# Reading a Nanobody Interface, Swap by Swap

The target, an ADP-ribosyl-(dinitrogen reductase) hydrolase from Pseudomonadota or one domain of it: MVTRHKVSEAEIHEAFASRDGGILEDTRAENRTIPPTLWFIAETFKGRLLKIVFIQDGENTIIKTAYEPNREEIRIYDKYKD

The starting binder, a 124-residue nanobody: QVQLQESGGGLVQAGGSLRLSCTVSGRLSSDYIMGWFRQAAGKGREFVAAMPGFVNLTYHTDSVKGRFTISKDSAKNTMYLQMNSLKPEDTAVYYCAHRVPGRRSRGPERYDNWGQGTQVTVSS

Here is the predicted structure of the unmutated complex.
């Protein structure tokens, strides 16, 4: 049995602190949101690679999801992160 | 270029408090991350806390969680580290640091700009 590890709040905070690429807007949604859905890929301090998806609503940061990205997601981020 | 200046260090008894300030001058990009590091005598620099400029999520290393709080005043271009319940093991030179995401600096913590540091000494 393969057990997926959940992403902890601490790991999300580490990903924000360690982010080395830009923040991208998710343009795939048919219903575009205001504020827009944003995402990036970064490592935790132990090297776990995470995709973080969030909304910044004024001073409120709302985490929509966080998980280990697949190879295609990493490729897309690497192409546009700069 | 960005310049950083720490202040607020000093000598304090265990259990006491200090607030460090880091004033940032020069050209700030709209996307940056500020951090606090510390270096005890004879040891490497340790990452203490970080505050990304775009969001209000912060990072604190485990040894300071609940005791130290990073914050900022964007109108004054100043970052703070409130240090409560200080312990002798918190004795170190504290550095503020700044980086811009998207820069390809390799090295510990990937920060490009550093202050000169401020000494914090906690006596028991």
């Amino acid at each position: 049995m393969v057990t997926r590890h959940k992403v902890s709040e601490a790991e999300i905070h580490e990903a924000f602190a360690s982010r080395d690429g830009g923040i991208l807007e998710d343009t795939r949604a048919e219903n575009r949101t205001i504020p827009p859905t944003l995402w990036f890929i970064a490592e935790t301090f132990k090297g776990r690679l995470l995709k973080i998806v969030f909304i910044q609503d004024g001073e409120n940061t709302i985490i929509k999801t966080a998980y280990e990205p697949n190879r295609e997601e990493i490729r897309i981020y690497d192409k546009y992160k700069d | 270029q960005v310049q950083l200046q720490e202040s607020g260090g000093g000598l304090v008894q265990a259990g006491g408090s200090l607030r460090l300030s880091c004033t940032v001058s020069g050209r700030l990009s709209s996307d940056y991350i500020m951090g606090w590091f510390r270096q005890a005598a004879g040891k490497g620099r340790e990452f203490v806390a970080a505050m990304p400029g775009f969001v209000n999520l912060t990072y604190h290393t485990d040894s300071v969680k609940g005791r130290f709080t990073i914050s900022k005043d964007s109108a004054k271009n100043t970052m703070y580290l409130q240090m409560n319940s200080l312990k002798p093991e918190d004795t170190a030179v504290y550095y503020c640091a700044h980086r811009v995401p998207g820069r390809r600096s390799r090295g510990p913590e990937r920060y490009d700009n550093w202050g000169q540091g401020t000494q914090v000494t906690v006596s028991s």

Numbering runs sequentially along each chain, without an antibody scheme. The target's site spans a helix carrying His13, Phe16, Ala17 and Ser18, a loop with Arg19, Asp20 and Ile23, another with Phe45, and strands bearing Phe54, Gln56 and Thr61. The binder's CDR2 lies across the helix and strands, while CDR3 meets Arg19 and Asp20.

All structures and binding effects here come from computation, not measurement. Each design is compared with the parent, the best design so far.

## R99E and R110N

Do R99E and R110N together hurt binding? Yes, predicted binding falls sharply. The binder's Arg99 forms a salt bridge with the target's Asp20 and hydrogen-bonds to the backbone of Ala17, Ser18 and Arg19, while Arg110 has no steady contact. After the swaps, the model cannot place the binder reliably. Glutamate could repel Asp20, but this design cannot separate the two changes.

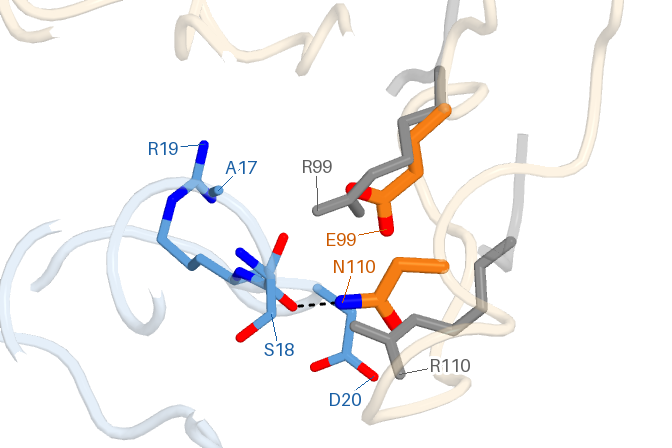
R99E and R110N with target residues Ala17 to Asp20, showing old side chains in gray, new in orange and the target in blue. Each close-up shows one of several predicted models, with close polar atoms joined by dashes; a bond that most other predictions lack is treated as absent in the text.

## R104G and G107L

We need a binder at least as good as the parent, so does R104G with G107L clear that bar? No, it is predicted to fall far short. The binder's Arg104 sits near the target's like-charged Lys81, and Gly107 makes no lasting contact. The new design has no dependable pose, leaving the cause unclear, though moving a glycine can reshape a loop.

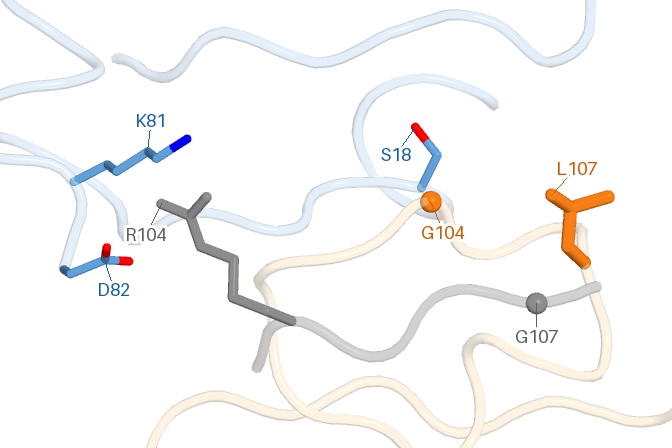
R104G and G107L, laid onto the parent's pose, with target Ser18, Lys81 and Asp82.

## E109F

Is E109F a gain, a loss or neutral? A predicted gain. Glu109 in CDR3 has no steady partner, whereas phenylalanine rests against the target's Phe45, although the binder's Tyr59 loses Ala17. Either adding the ring or removing the charge could help. This design becomes the parent.

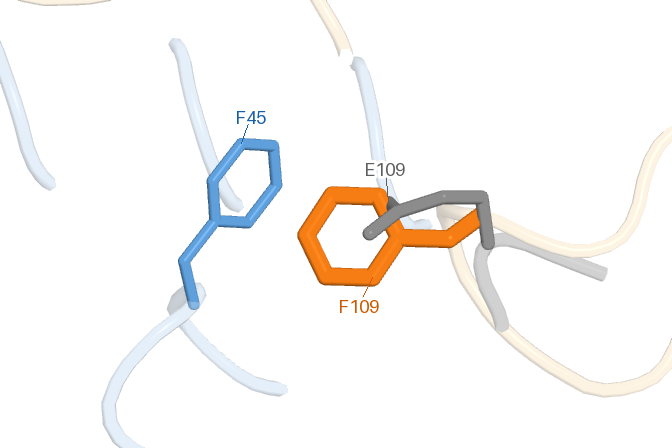
E109F beside target Phe45.

## G53S

Should G53S be avoided? No, it boosts predicted binding. Neither residue at this CDR2 position touches the target consistently, though the binder's Tyr59 regains the target's Ala17. Serine may restrain a flexible loop, but the contacts offer little explanation. The swap is carried forward.

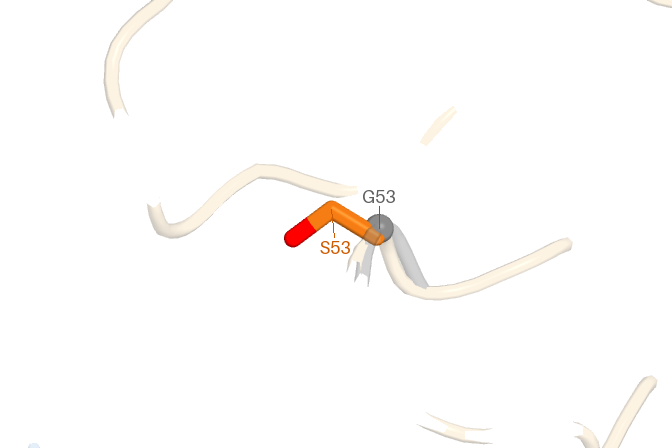
G53S, with no target residue close enough to draw.

## F54L

Does F54L damage binding? It doesn't; modelled binding improves. The binder's Phe54 lies against the target's Ile23 and Phe54, with a backbone hydrogen bond to Gln56. Leucine only grazes Arg19, Ile23 and Gln56, and the binder's Tyr59 loses Ala17 again. The lighter contacts don't account for the gain, but Leu54 joins the parent.

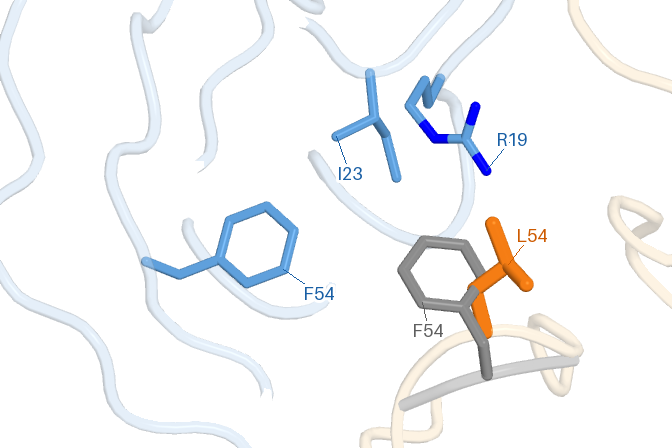
F54L with target Arg19, Ile23 and Phe54.

## R104K

Does R104K hurt? No, predicted binding is essentially unchanged. In this parent, Arg104 of CDR3 has no steady contact. Lysine keeps the charge and touches the target's Lys81, to no apparent benefit. The parent stays.

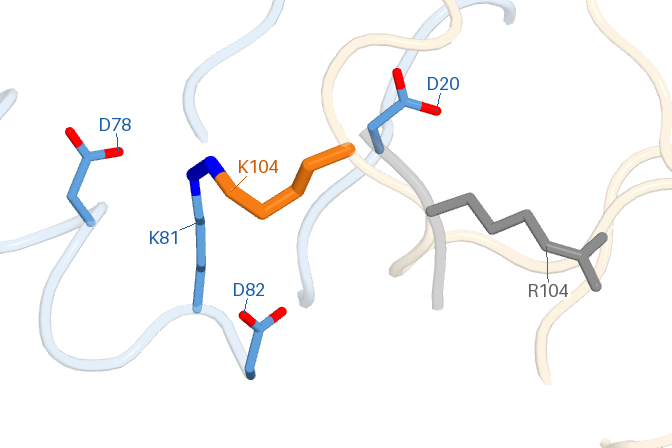
R104K with target Asp20, Asp78, Lys81 and Asp82.

## L57W

Does L57W at least match the parent? No, it falls far short in the model. Leu57 in CDR2 nestles against the target's His13, Phe16 and Thr61, and tryptophan adds Ile12 and Ile63. However, the binder's Val55 loses the target's Phe54, and its Asn56 and Thr58 lose backbone hydrogen bonds to Thr61 and His13. The bulky ring probably pushes its neighbours out of position.

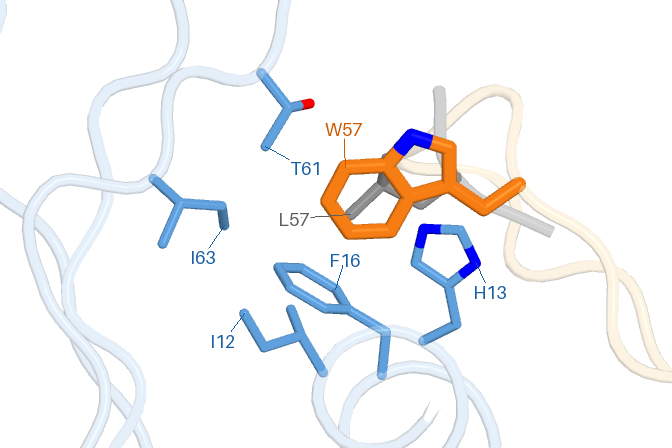
L57W with target Ile12, His13, Phe16, Thr61 and Ile63.

## R99L

How should we label R99L: gain, loss or neutral? A large predicted loss. Leucine merely brushes the target's Arg19, giving up arginine's backbone hydrogen bonds and salt bridge to Asp20. The binder's Tyr59 and Phe109 gain contacts, while Val55, Asn56 and Pro108 lose some. This single swap suggests that the polar network anchors CDR3.

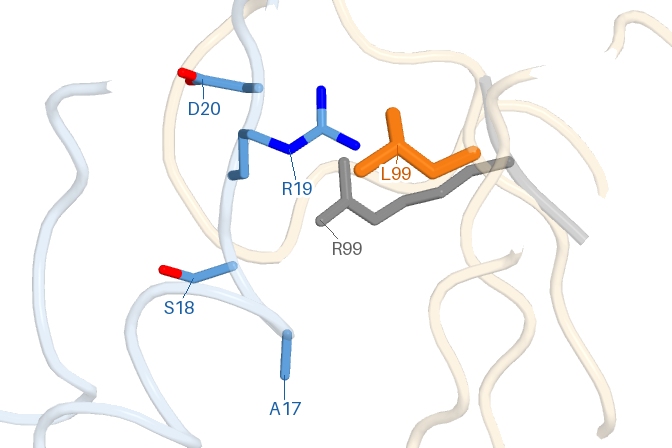
R99L with target Ala17, Ser18, Arg19 and Asp20.

## L57F

Is L57F a swap to avoid? Yes, predicted binding drops. Phenylalanine keeps leucine's partners and adds the target's Ile63, but the binder's Val55, Asn56 and Thr58 lose the same contacts as with tryptophan. A smaller ring with a smaller penalty fits the idea of limited room.

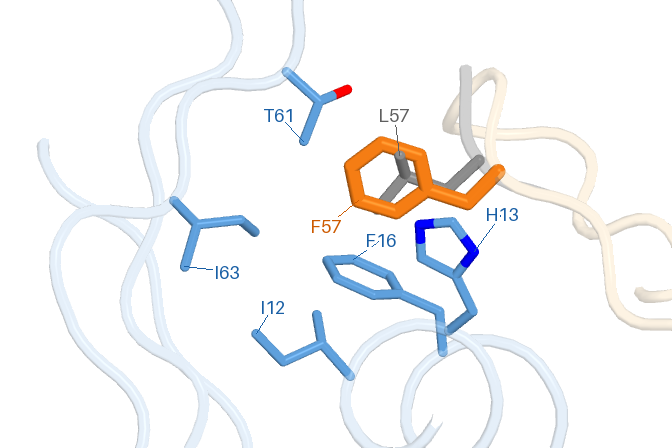
L57F with target His13, Phe16, Thr61 and Ile63.

## P52D

Is P52D damaging? It is; computed binding suffers. Pro52 in CDR2 leans on the target's Phe16, and aspartate trades that for a salt bridge with Arg19. The binder's Tyr59 and Pro101 gain Ala17 and Gly21, while Val55 loses Thr61. The salt bridge apparently cannot repay the loss of nonpolar cover over Phe16.

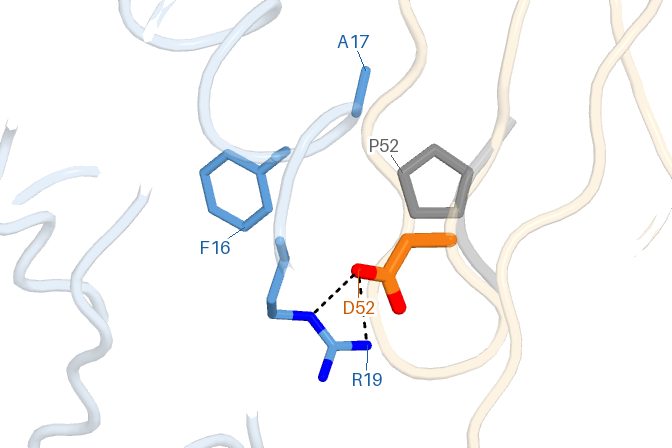
P52D with target Phe16, Ala17 and Arg19.

## F109L

Does F109L weaken the binder? No, modelled binding is about the same, although leucine loses the ring's contact with the target's Phe45. The earlier gain at this position may therefore owe more to removing glutamate than to adding a ring. The parent keeps Phe109.

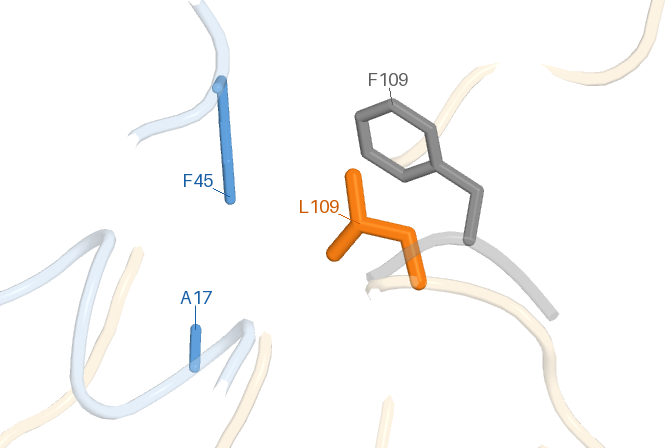
F109L with target Ala17 and Phe45.

## P101T and P108L

Can P101T with P108L hold the parent's level? No, the prediction is far worse. In CDR3, Pro101 touches the target's Arg19 and Asp20, but threonine keeps only Arg19. Leu108 retains proline's contacts with Ser18 and Phe45 and adds Glu43. The binder's Val55 and Leu57 also lose Thr61 and His13. Removing both prolines may loosen the loop, though neither swap is isolated.

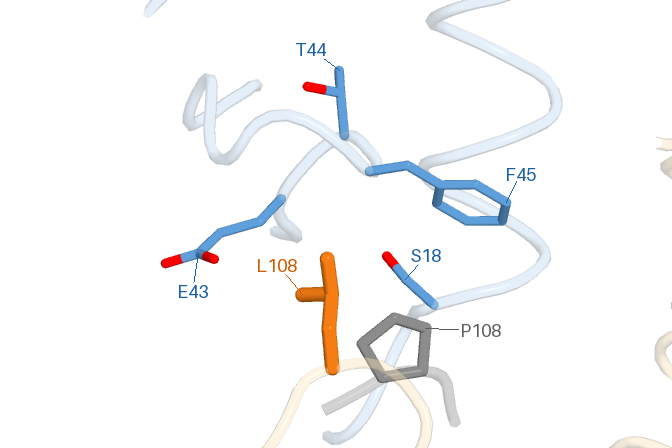
P108L with target Ser18, Glu43, Thr44 and Phe45.

## L54K and N56I

Do L54K and N56I make a gain, a loss or no difference? A predicted loss. In CDR2, lysine settles against the target's Ile23, which leucine only skims. Isoleucine touches Glu59, but Asn56's backbone hydrogen bond to Thr61 is gone, while the binder's Tyr59 regains Ala17. The lost bond or a positive charge near the target's Arg19 could be responsible.

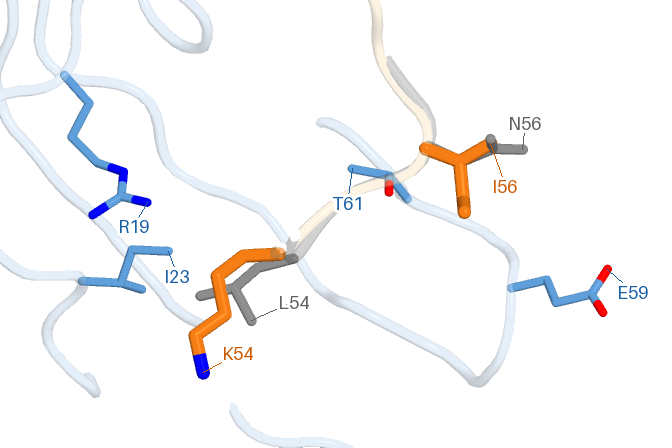
L54K and N56I with target Arg19, Ile23, Glu59 and Thr61.

## I33N

Should we steer clear of I33N? Yes, predicted binding drops steeply. Ile33 in CDR1 sits against the target's Ala17, and asparagine hydrogen-bonds to that residue's backbone instead. A polar group must shed water to enter an interface, and this bond seems a poor exchange for nonpolar contact.

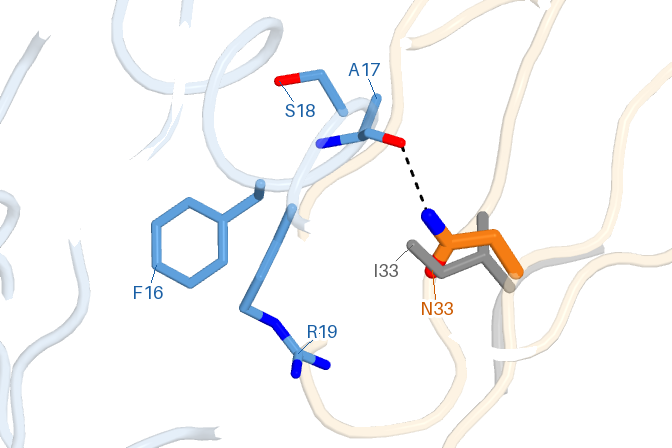
I33N with target Phe16, Ala17, Ser18 and Arg19.

## P52F and R104G

Do P52F and R104G harm binding? They don't; predicted binding improves. Phe52 keeps proline's contact with the target's Phe16 and reaches Ala17. The binder's framework Phe47 also gains Ala17, while Leu57 loses His13. Position 104 has no steady contact before or after. Fuller nonpolar cover of the helix is plausible, but neither swap can claim the credit alone. Both enter the parent, and tolerance of Gly104 here casts suspicion on G107L in the earlier pair.

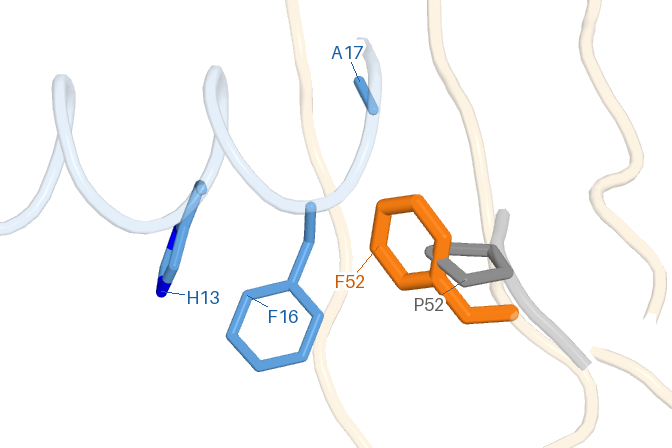
P52F with target His13, Phe16 and Ala17.

## L57G

Does L57G hurt binding? Yes, the model expects it to. Leu57 fills space against the target's Phe16 and Thr61, whereas glycine hardly reaches Thr61, though the binder's Tyr59 recovers Ala17. Given the aromatic results, this position seems to need a medium-sized side chain.

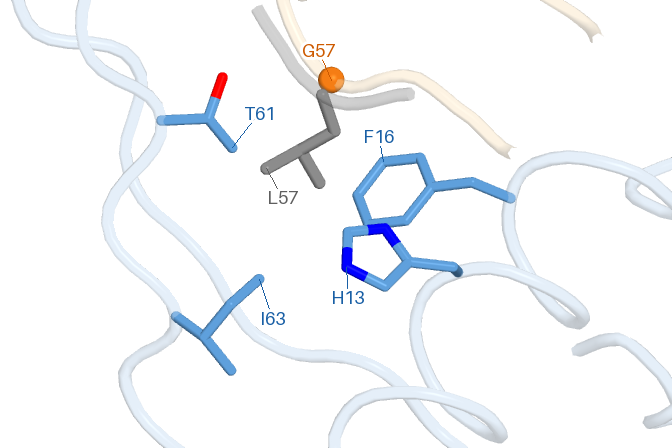
L57G with target His13, Phe16, Thr61 and Ile63.

## R99Y

Does R99Y clear the parent's bar? No, it is predicted to fall short. Tyrosine hydrogen-bonds to the target's Asp20, but lacks arginine's salt bridge and bonds to the Ala17 and Arg19 backbone. The binder's Phe109 gains Ala17 and Pro108 loses Phe45. A hydroxyl appears to replace only part of what arginine offers.

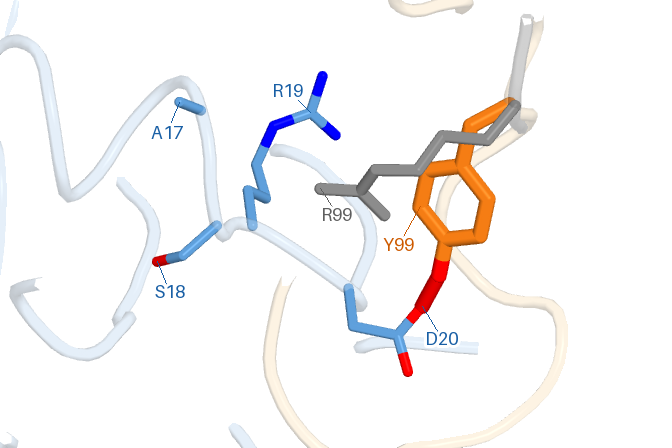
R99Y with target Ala17, Ser18, Arg19 and Asp20.

## V55P

Is V55P a gain, a loss or neutral? A computed loss. Proline keeps this CDR2 valine's contacts with the target's Phe16, Phe54 and Thr61. The binder's Leu54 and Asn56 gain Gln56 and its Arg106 gains Asp20, but Gly102 loses a backbone hydrogen bond to Asp20. Proline's rigid backbone may shift the fit, though the contacts don't settle it.

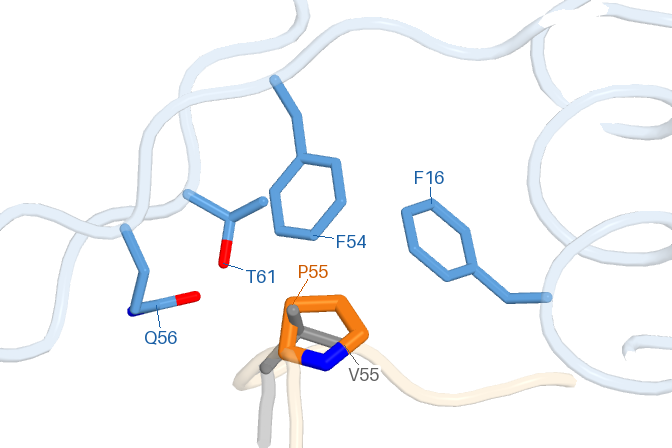
V55P with target Phe16, Phe54, Gln56 and Thr61.

## F109E

Should F109E be avoided? Yes, predicted binding drops sharply. Restoring glutamate removes the contact with the target's Phe45 and supplies no replacement. Since leucine loses that contact harmlessly in an earlier parent, the negative charge is the likelier problem.

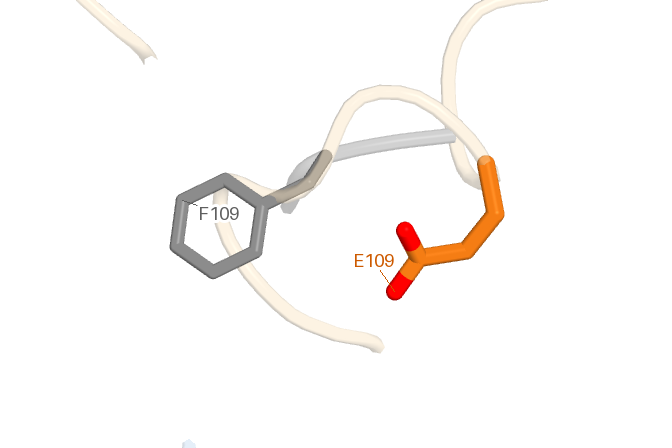
F109E, with the parent laid onto the new pose and no target residue close enough to draw.

## What the target asks of a binder

The best design carries P52F, G53S, F54L, R104G and E109F. It has a confidently modelled interface and is predicted to bind far better than the start.

Its sequence: QVQLQESGGGLVQAGGSLRLSCTVSGRLSSDYIMGWFRQAAGKGREFVAAMFSLVNLTYHTDSVKGRFTISKDSAKNTMYLQMNSLKPEDTAVYYCAHRVPGRGSRGPFRYDNWGQGTQVTVSS

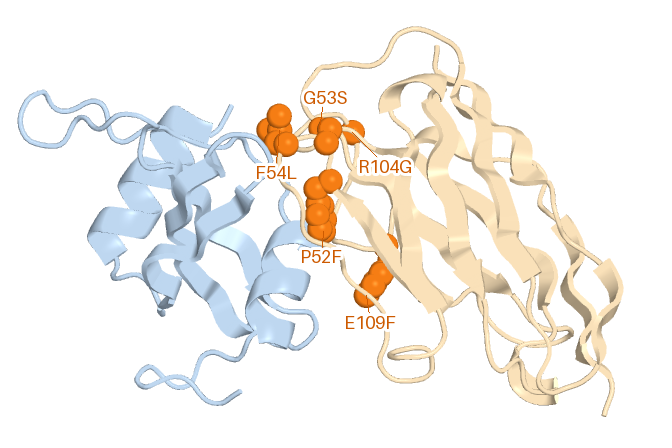
The final complex, with the target pale blue, the binder pale orange and side chains that differ from the start as orange spheres.

The predictions favor a polar anchor beside a nonpolar patch. The anchor is the binder's Arg99, which engages the target's Asp20 and nearby backbone better than leucine or tyrosine does. The binder's Pro101 and Gly102 also hold Asp20, and its Asp31 pairs with Arg19.

Around the target's Phe16, Ala17 and Thr61, they favor hydrophobic binder residues of fitting size: Ile33, Phe52, Val55 and Leu57, with the backbone hydrogen bonds of Asn56 and Thr58 intact. Ser53 and Leu54 are also preferred, for less clear reasons. Near the target's Phe45, binder position 109 accepts phenylalanine or leucine, while position 104 appears tolerant.

The predictions argue against glutamate at 109, asparagine at 33, aspartate at 52, proline at 55, aromatic rings or glycine at 57, and replacing Pro101 and Pro108 together. In these models, an added contact is seldom worth disturbing the bonds around it.